# Reading a nanobody interface with a zinc ribbon protein, one change at a time

The target is a zinc ribbon domain-containing protein from Aminobacterium, and the sequence used may be just one domain of it. The site spans a helical surface and neighbouring loops, with a mix of nonpolar, polar and charged side chains.

Target: MKKVCQNCGMPLEDPSLLGSERNGSLSHDYCIYCYRNGAFEQPRITIDEMIEKCIPFMVAEGFDKEKARQMLSEFLPRLHRWRSH

Starting nanobody (VHH): QVQLQESGGGLVQAGGSLRLSCAASGSISNALAVGWYRQAPGKEREFVAGIAILDLTNYADSVKGRFTISRDNDTVYLQMNSLKPEDTAVYYCAAVELDPRDFFGLKKYWGQGTQVTVSS

Computed backbone of the complex, before any changes:
């Protein structure tokens, strides 16, 4: 299974998309848009806000807006950032 | 400019199968979503299938159960089974990716198209 960003679900196959830790090493869990220097770029964003942020990318490729919201609401909470453990 | 290249089109008899591929000269792995579209002569381009983050997929009603979109590394595929003459069209792939320097920016790219012809 390909790795995905555990915050936004973006594929992490390209190393240039990996985020960074404070010591400069690459994160293998989060993408550069979500996580830099060991910290989330939007540390207080809610999962509902993340869902709304992702919808335009899906709509651009033919997903219905409300269907995209439903799918993201089902699957984004499975990512590590959003689990209630 | 990034260019998408479709391949795998051709002539096939009704009931047959084709597998289309979409690859980028840059990196398709940067795409947050990829879609297949088709345009028959004299008709508007229509959505066929899309794949997004988390491998979430969507299909036009006319192709559900016959077509499967998938992603593997730098390539997105469209497996087309049980083809009908109505599926005859030029098939295009399109990709949406983030601009690395524009946190909310998205950019959509289109391929040149590949002809699919289904004879009866």
């Amino acid at each position: 299974m390909k790795k995905v960003c555990q915050n936004c679900g973006m594929p992490l196959e390209d190393p240039s998309l990996l985020g960074s830790e404070r010591n400069g090493s690459l994160s293998h869990d989060y993408c550069i848009y979500c996580y830099r220097n060991g910290a989330f770029e939007q540390p207080r964003i809610t999962i509902d806000e993340m869902i709304e942020k992702c919808i335009p990318f899906m709509v651009a490729e033919g997903f219905d807006k409300e269907k995209a919201r439903q799918m993201l609401s089902e699957f984004l909470p499975r990512l590590h950032r959003w689990r209630s453990h | 400019q990034v260019q998408l290249q479709e391949s795998g089109g051709g002539l096939v008899q009704a009931g047959g199968s084709l597998r289309l591929s979409c690859a980028a000269s840059g990196s398709i792995s940067n795409a947050l979503a990829v879609g297949w579209y088709r345009q028959a002569p004299g008709k508007e381009r229509e959505f066929v299938a899309g794949i997004a983050i988390l491998d979430l997929t969507n299909y036009a009603d006319s192709v559900k159960g016959r077509f499967t979109i998938s992603r593997d590394n730098d390539t997105v595929y469209l497996q087309m089974n049980s083809l009908k003459p109505e599926d005859t069209a030029v098939y295009y792939c399109a990709a949406v990716e983030l601009d690395p320097r524009d946190f909310f920016g998205l950019k959509k790219y289109w391929g040149q198209g590949t002809q699919v012809t289904v004879s009866s």

All structures and binding effects here came from computation, with nothing measured. Numbering runs sequentially along each chain and follows no antibody scheme. Each mutant was made from, and compared with, the best design so far: the current lead.

## 1. A52D

The binder's A52, in CDR2, rested against target M58 and F63. Aspartate there was expected to hurt badly, and the mutant had no reliable binding pose. A carboxylate pressed against nonpolar side chains would probably lose its water without gaining a partner.

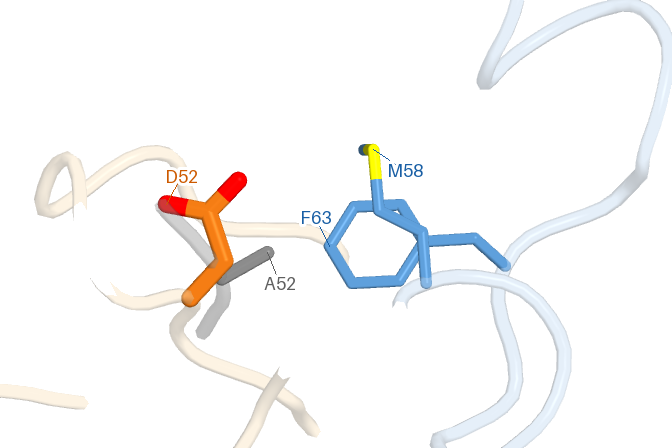
A52D overlaid on the earlier pose beside target M58 and F63, with the old side chain gray, the new one orange and target residues blue. These views use one predicted model apiece and draw its polar contacts as dashes; only those that persist from model to model count as bonds in the text.

## 2. N58K

Also in CDR2, N58 hydrogen-bonded to the backbone of target G62 and lay against F63. Lysine was expected to hurt a great deal, leaving no trustworthy pose. It likely could not reproduce the short amide's hydrogen bond, and it may have brought positive charge too near target K67.

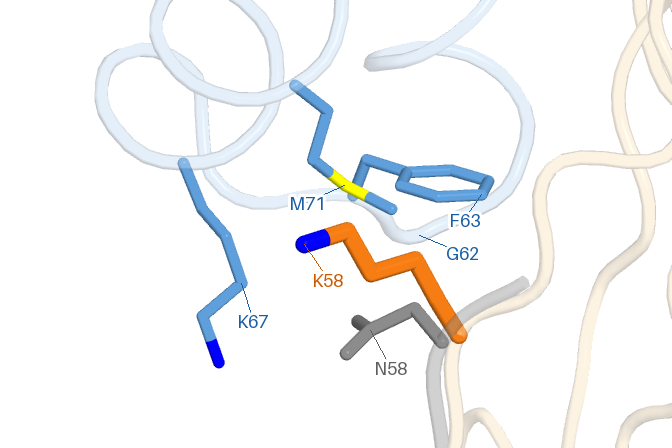
N58K overlaid on the earlier pose, with target G62, F63, K67 and M71.

## 3. D99N

D99, in CDR3, only grazed target Y33. Swapping it for its neutral amide was expected to make no real difference. N99 made no lasting contact, and binder N30 slipped off target L17. Neither that contact nor the charge at 99 seemed important.

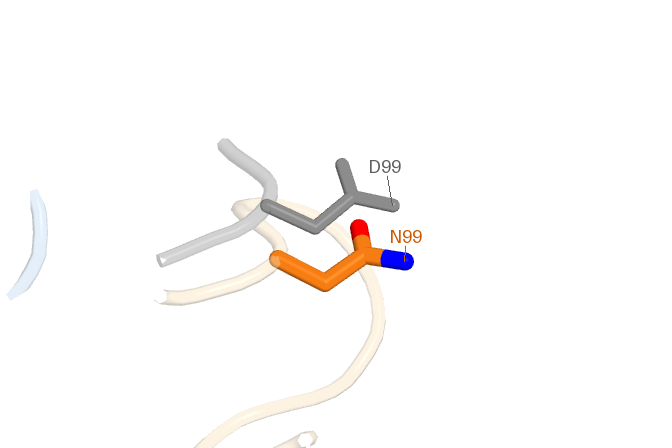
D99N, with no target residue near enough to draw.

## 4. D99Y

The same aspartate, at the fringe of target Y33, became tyrosine. This change was expected to hurt severely, and no dependable pose emerged. The contacts did not explain it. Since asparagine was tolerated, CDR3 may need a small polar residue here to hold its shape.

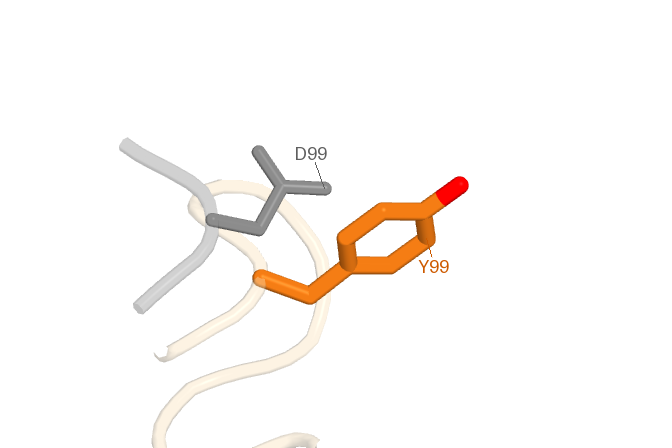
D99Y overlaid on the earlier pose, with no target residue in drawing range.

## 5. S29N

In CDR1, S29 brushed target P11, E13, D14 and L17. Asparagine was expected to neither help nor hurt. It still skimmed P11 and E13, consistent with a rim position where either small polar residue would do.

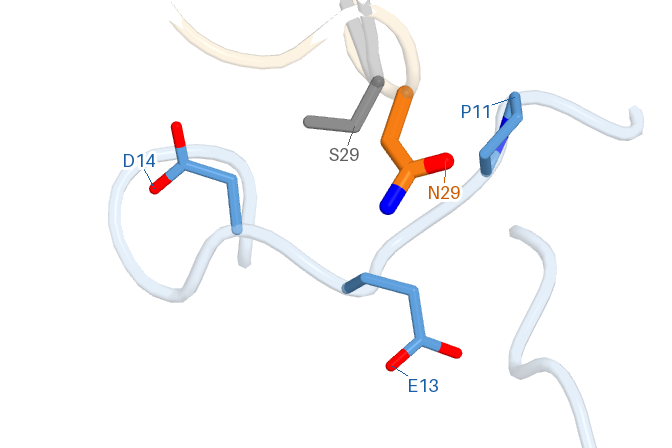
S29N near target P11, E13 and D14.

## 6. A52I

Here the alanine lying against target M58 and F63 became a branched hydrophobic residue. The change was expected to hurt heavily, and the complex could not be modelled with confidence. With both aspartate and isoleucine faring so poorly, lack of room was the simplest explanation: matching the patch's nonpolar character was not enough.

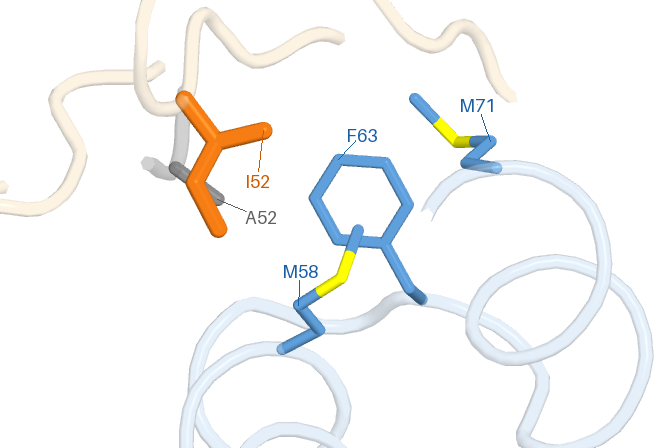
A52I among target M58, F63 and M71.

## 7. L54A

CDR2's L54 sat against target G9, F75 and L76. Trimming it to alanine was expected to hurt, and the pose became uncertain. A methyl group presumably could not reach the hydrophobic surface that leucine had covered.

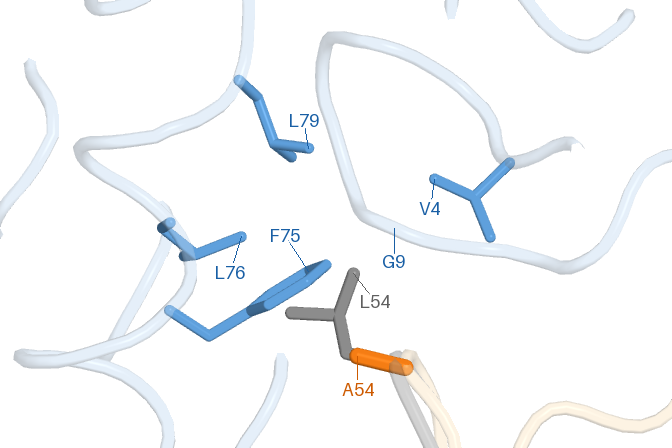
L54A with target V4, G9, F75, L76 and L79.

## 8. A31T

A31, in CDR1, lightly touched target P11. With threonine, binding was expected to stay about the same. T31 kept that faint touch, while binder L54 gained a backbone-to-backbone hydrogen bond with target G9 and a contact with L79. Those extra contacts brought no predicted gain, and the starting design remained the current lead.

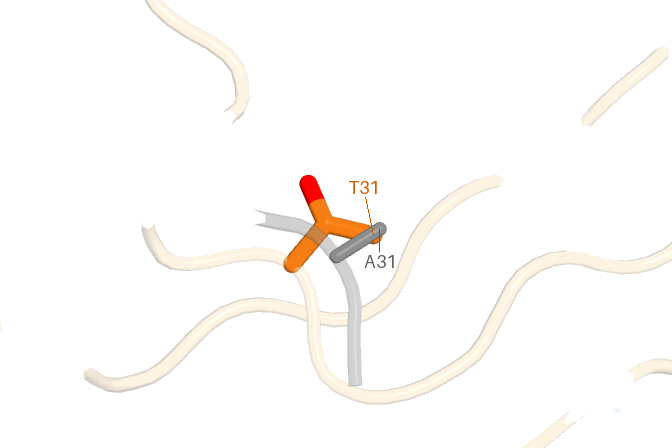
A31T, with no target residue close enough to show.

## 9. L106R

L106, in CDR3, covered target P56 and F57. Arginine was expected to hurt considerably and gave no convincing pose. It probably spoiled a nonpolar contact while placing a positive charge near target K53.

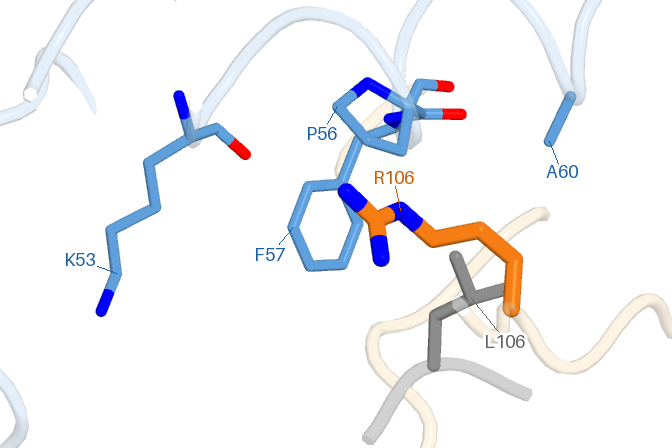
L106R overlaid on the earlier pose, with target K53, P56, F57 and A60.

## 10. L32Y

CDR1's L32 nestled against target M10 and F57. Tyrosine was expected to help, and this mutant became the current lead.

Y32 kept both contacts, reached target C54 and hydrogen-bonded to the backbone of target C8. CDR2 adjusted too: I53 left target C54 and L72, and L54 traded target G9 for V4. The larger ring likely filled the space between the target's loop and helix more completely.

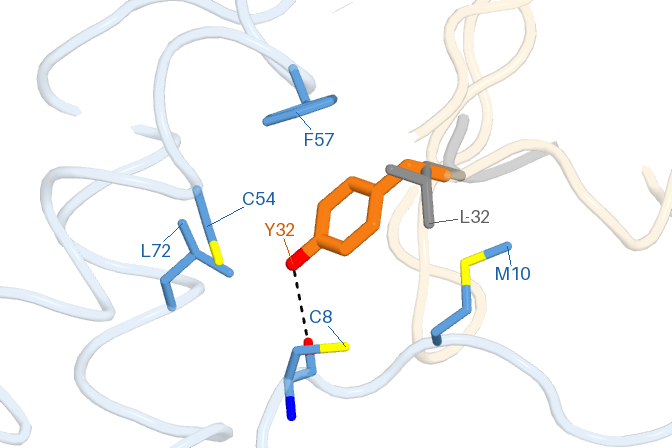
L32Y with target C8, M10, C54, F57 and L72.

## 11. L98P

In the current lead, CDR3's L98 leaned on target Y33 and F57. Proline was expected to help, so it was carried forward alongside L32Y.

P98 contacted target M10 as well as both aromatics. Binder Y32 gained target M58, V96 gained A60 and F103 gained F57, while binder P100 left target Y33 and the hydrogen bond from binder Y32 disappeared. Proline may have stiffened CDR3 in a suitable shape while still offering a nonpolar surface.

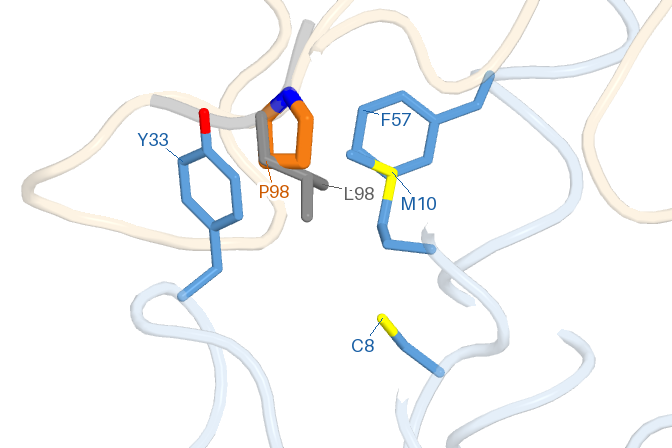
L98P with target C8, M10, Y33 and F57.

## 12. E97H

E97, in CDR3, made only glancing contact with target Y33 and F57. Histidine was expected to have little effect either way. H97 just brushed F57, and binder V96 lost target A60. The acid at 97 apparently contributed little.

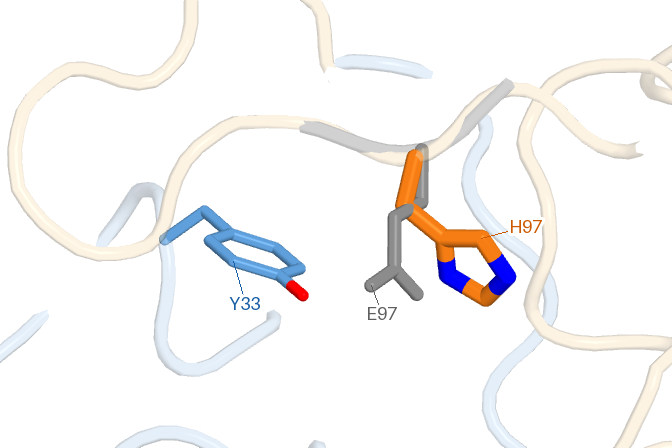
E97H near target Y33.

## 13. G35D

The backbone of G35, at the end of CDR1, hydrogen-bonded to target E61. Aspartate was expected to hurt sharply, and no credible pose was found. It probably crowded the glutamate and repelled its charge.

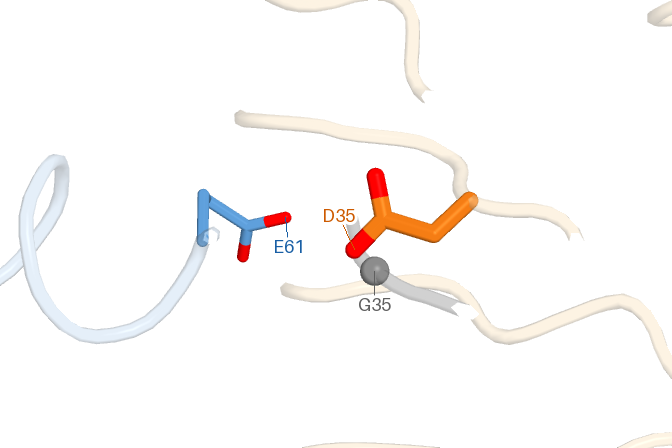
G35D beside target E61.

## 14. A31L

In the current lead, binder A31 scarcely touched target M10. Leucine was expected to hurt. L31 made no firmer contact, while binder Y32 lost target M58, framework N73 lost E13 and V96 lost A60. Threonine had been tolerated in the starting design, so leucine's greater bulk may have nudged CDR1 out of place.

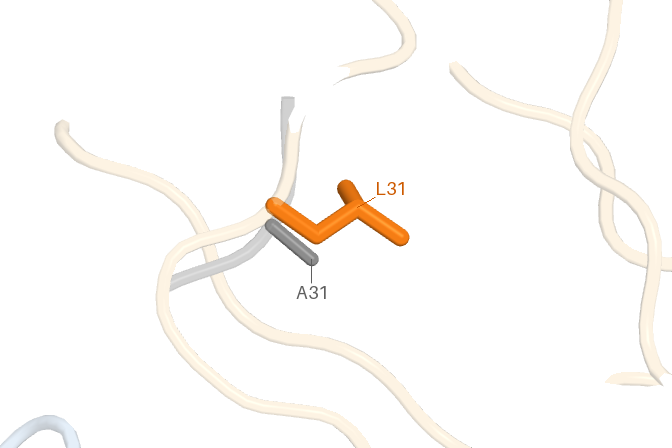
A31L, with no target residue within drawing distance.

## 15. Y32S

Binder Y32 now lay against target M10, C54, F57 and M58. Serine was expected to hurt substantially. S32 hardly reached M10 and F57, binder I53 moved from target M10 to L72, and binder F103 lost target C8 and F57. Removing the ring likely left a gap and took support from the neighbouring loops.

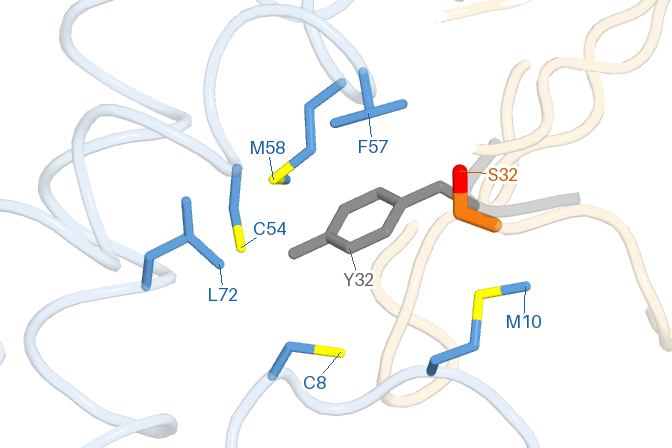
Y32S with target C8, M10, C54, F57, M58 and L72.

## 16. V96L

CDR3's V96 fitted against target F57 and A60. Leucine, just one carbon larger, was expected to hurt badly. L96 kept both contacts and added target E61, and binder L54 regained target G9. However, binder Y32 lost target C54 and M58, and I53 lost M10. The longer side chain may have propped the surfaces apart.

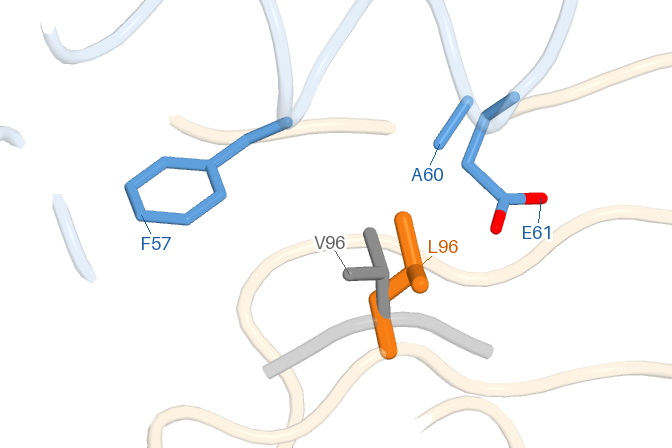
V96L with target F57, A60 and E61.

## 17. G105K

G105, in CDR3, was only just in contact with target F57. Lysine was expected to help, and it joined L32Y/L98P in the current lead. K105 had no steady partner on the target, so the contacts did not account for the gain. Replacing a flexible glycine might have steadied the loop.

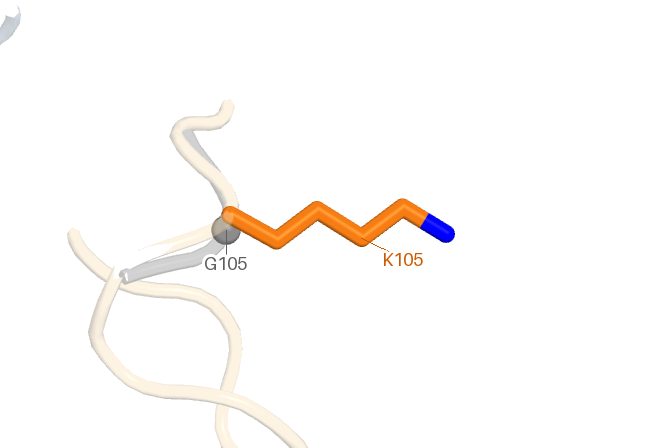
G105K, with no target residue near enough to appear.

## 18. P98G

Binder P98 was seated against target M10, Y33 and F57. The switch to glycine was expected to hurt greatly. G98 merely skirted the two aromatics, binder Y32 lost target M58, and N73 lost E13. Glycine offers neither leucine's nonpolar surface nor proline's rigidity, and both may matter here.

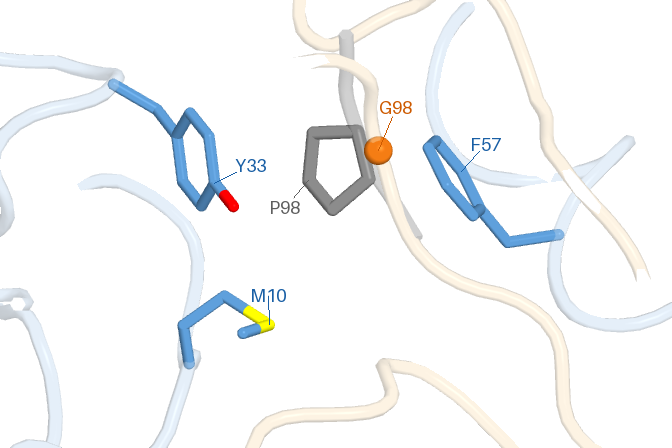
P98G with target M10, Y33 and F57.

## 19. Y32R

Arginine replaced the binder tyrosine that touched target M10, C54, F57 and M58. It was expected to hurt, though less than serine had.

R32 hydrogen-bonded to the backbone of target C8 and kept M10 and F57, but not C54 or M58. Binder S29 gained a hydrogen bond to target D14, I53 shifted from target M10 to L72, and F103 lost F57. The new hydrogen bonds did not compensate, suggesting that tyrosine's value lay mainly in its ring.

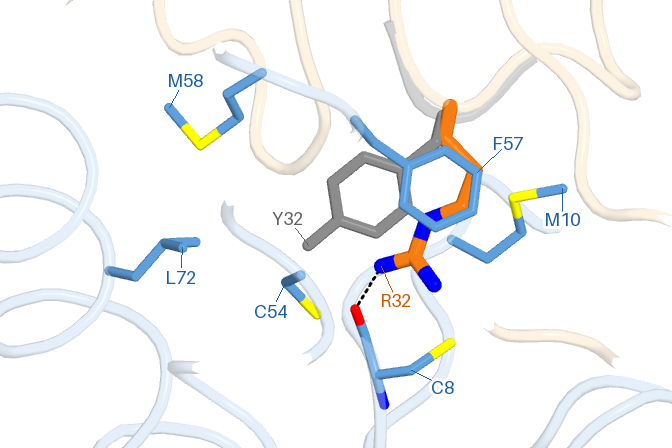
Y32R with target C8, M10, C54, F57, M58 and L72.

## The best design

The best design was L32Y/L98P/G105K. It was predicted to bind far better than the starting nanobody, with a confidently modelled interface.

Final sequence: QVQLQESGGGLVQAGGSLRLSCAASGSISNAYAVGWYRQAPGKEREFVAGIAILDLTNYADSVKGRFTISRDNDTVYLQMNSLKPEDTAVYYCAAVEPDPRDFFKLKKYWGQGTQVTVSS

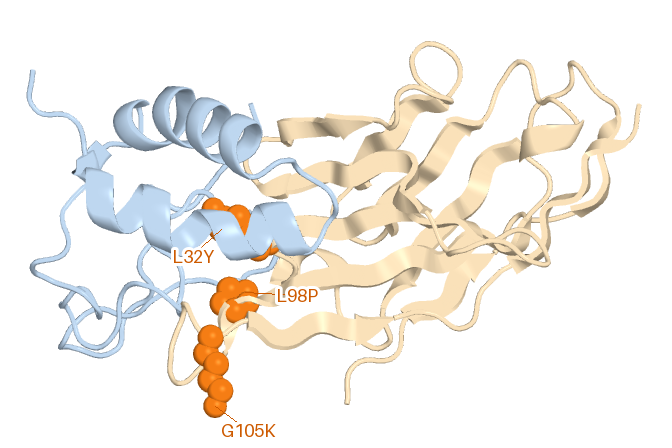
The whole final complex, with the target pale blue, the binder pale orange and the side chains of L32Y/L98P/G105K as orange spheres.

## What this target wants from a binder

The predictions favored close nonpolar packing around target F57 and M10. Binder Y32, V96, P98, F103 and L106 all converged on F57. Position 32 did best with an aromatic ring, 98 with proline, 96 with valine over leucine, and 106 with leucine over arginine. Nearby, binder F104 lay against target Q42, I45, M50 and K53, though it was never varied.

CDR2 covered an adjoining hydrophobic surface. The predictions favored a tiny side chain at 52 against target M58 and F63, and leucine at 54 to reach target F75. Binder I53 and L56 added further nonpolar contacts.

The main polar anchor appeared to be target E61, which hydrogen-bonded to binder Y37 and the G35 backbone and formed a salt bridge with K108. Binder Y37 and K108 also bonded to the backbone of target A60, and N58 to that of target G62. Of these binder positions, only 35 and 58 were varied, and both did better with their original residues.

At the rim, binder positions 29, 31, 97 and 99 tolerated modest changes, and lysine at 105 was favored for unclear reasons. The predictions argued against charges on the nonpolar patches, an acid beside target E61, shrinking 32, 54 or 98 to a minimal side chain, and extra bulk at 52 or 96. Large residues were also disfavored at 31 and 99, even though those positions hardly touched the target.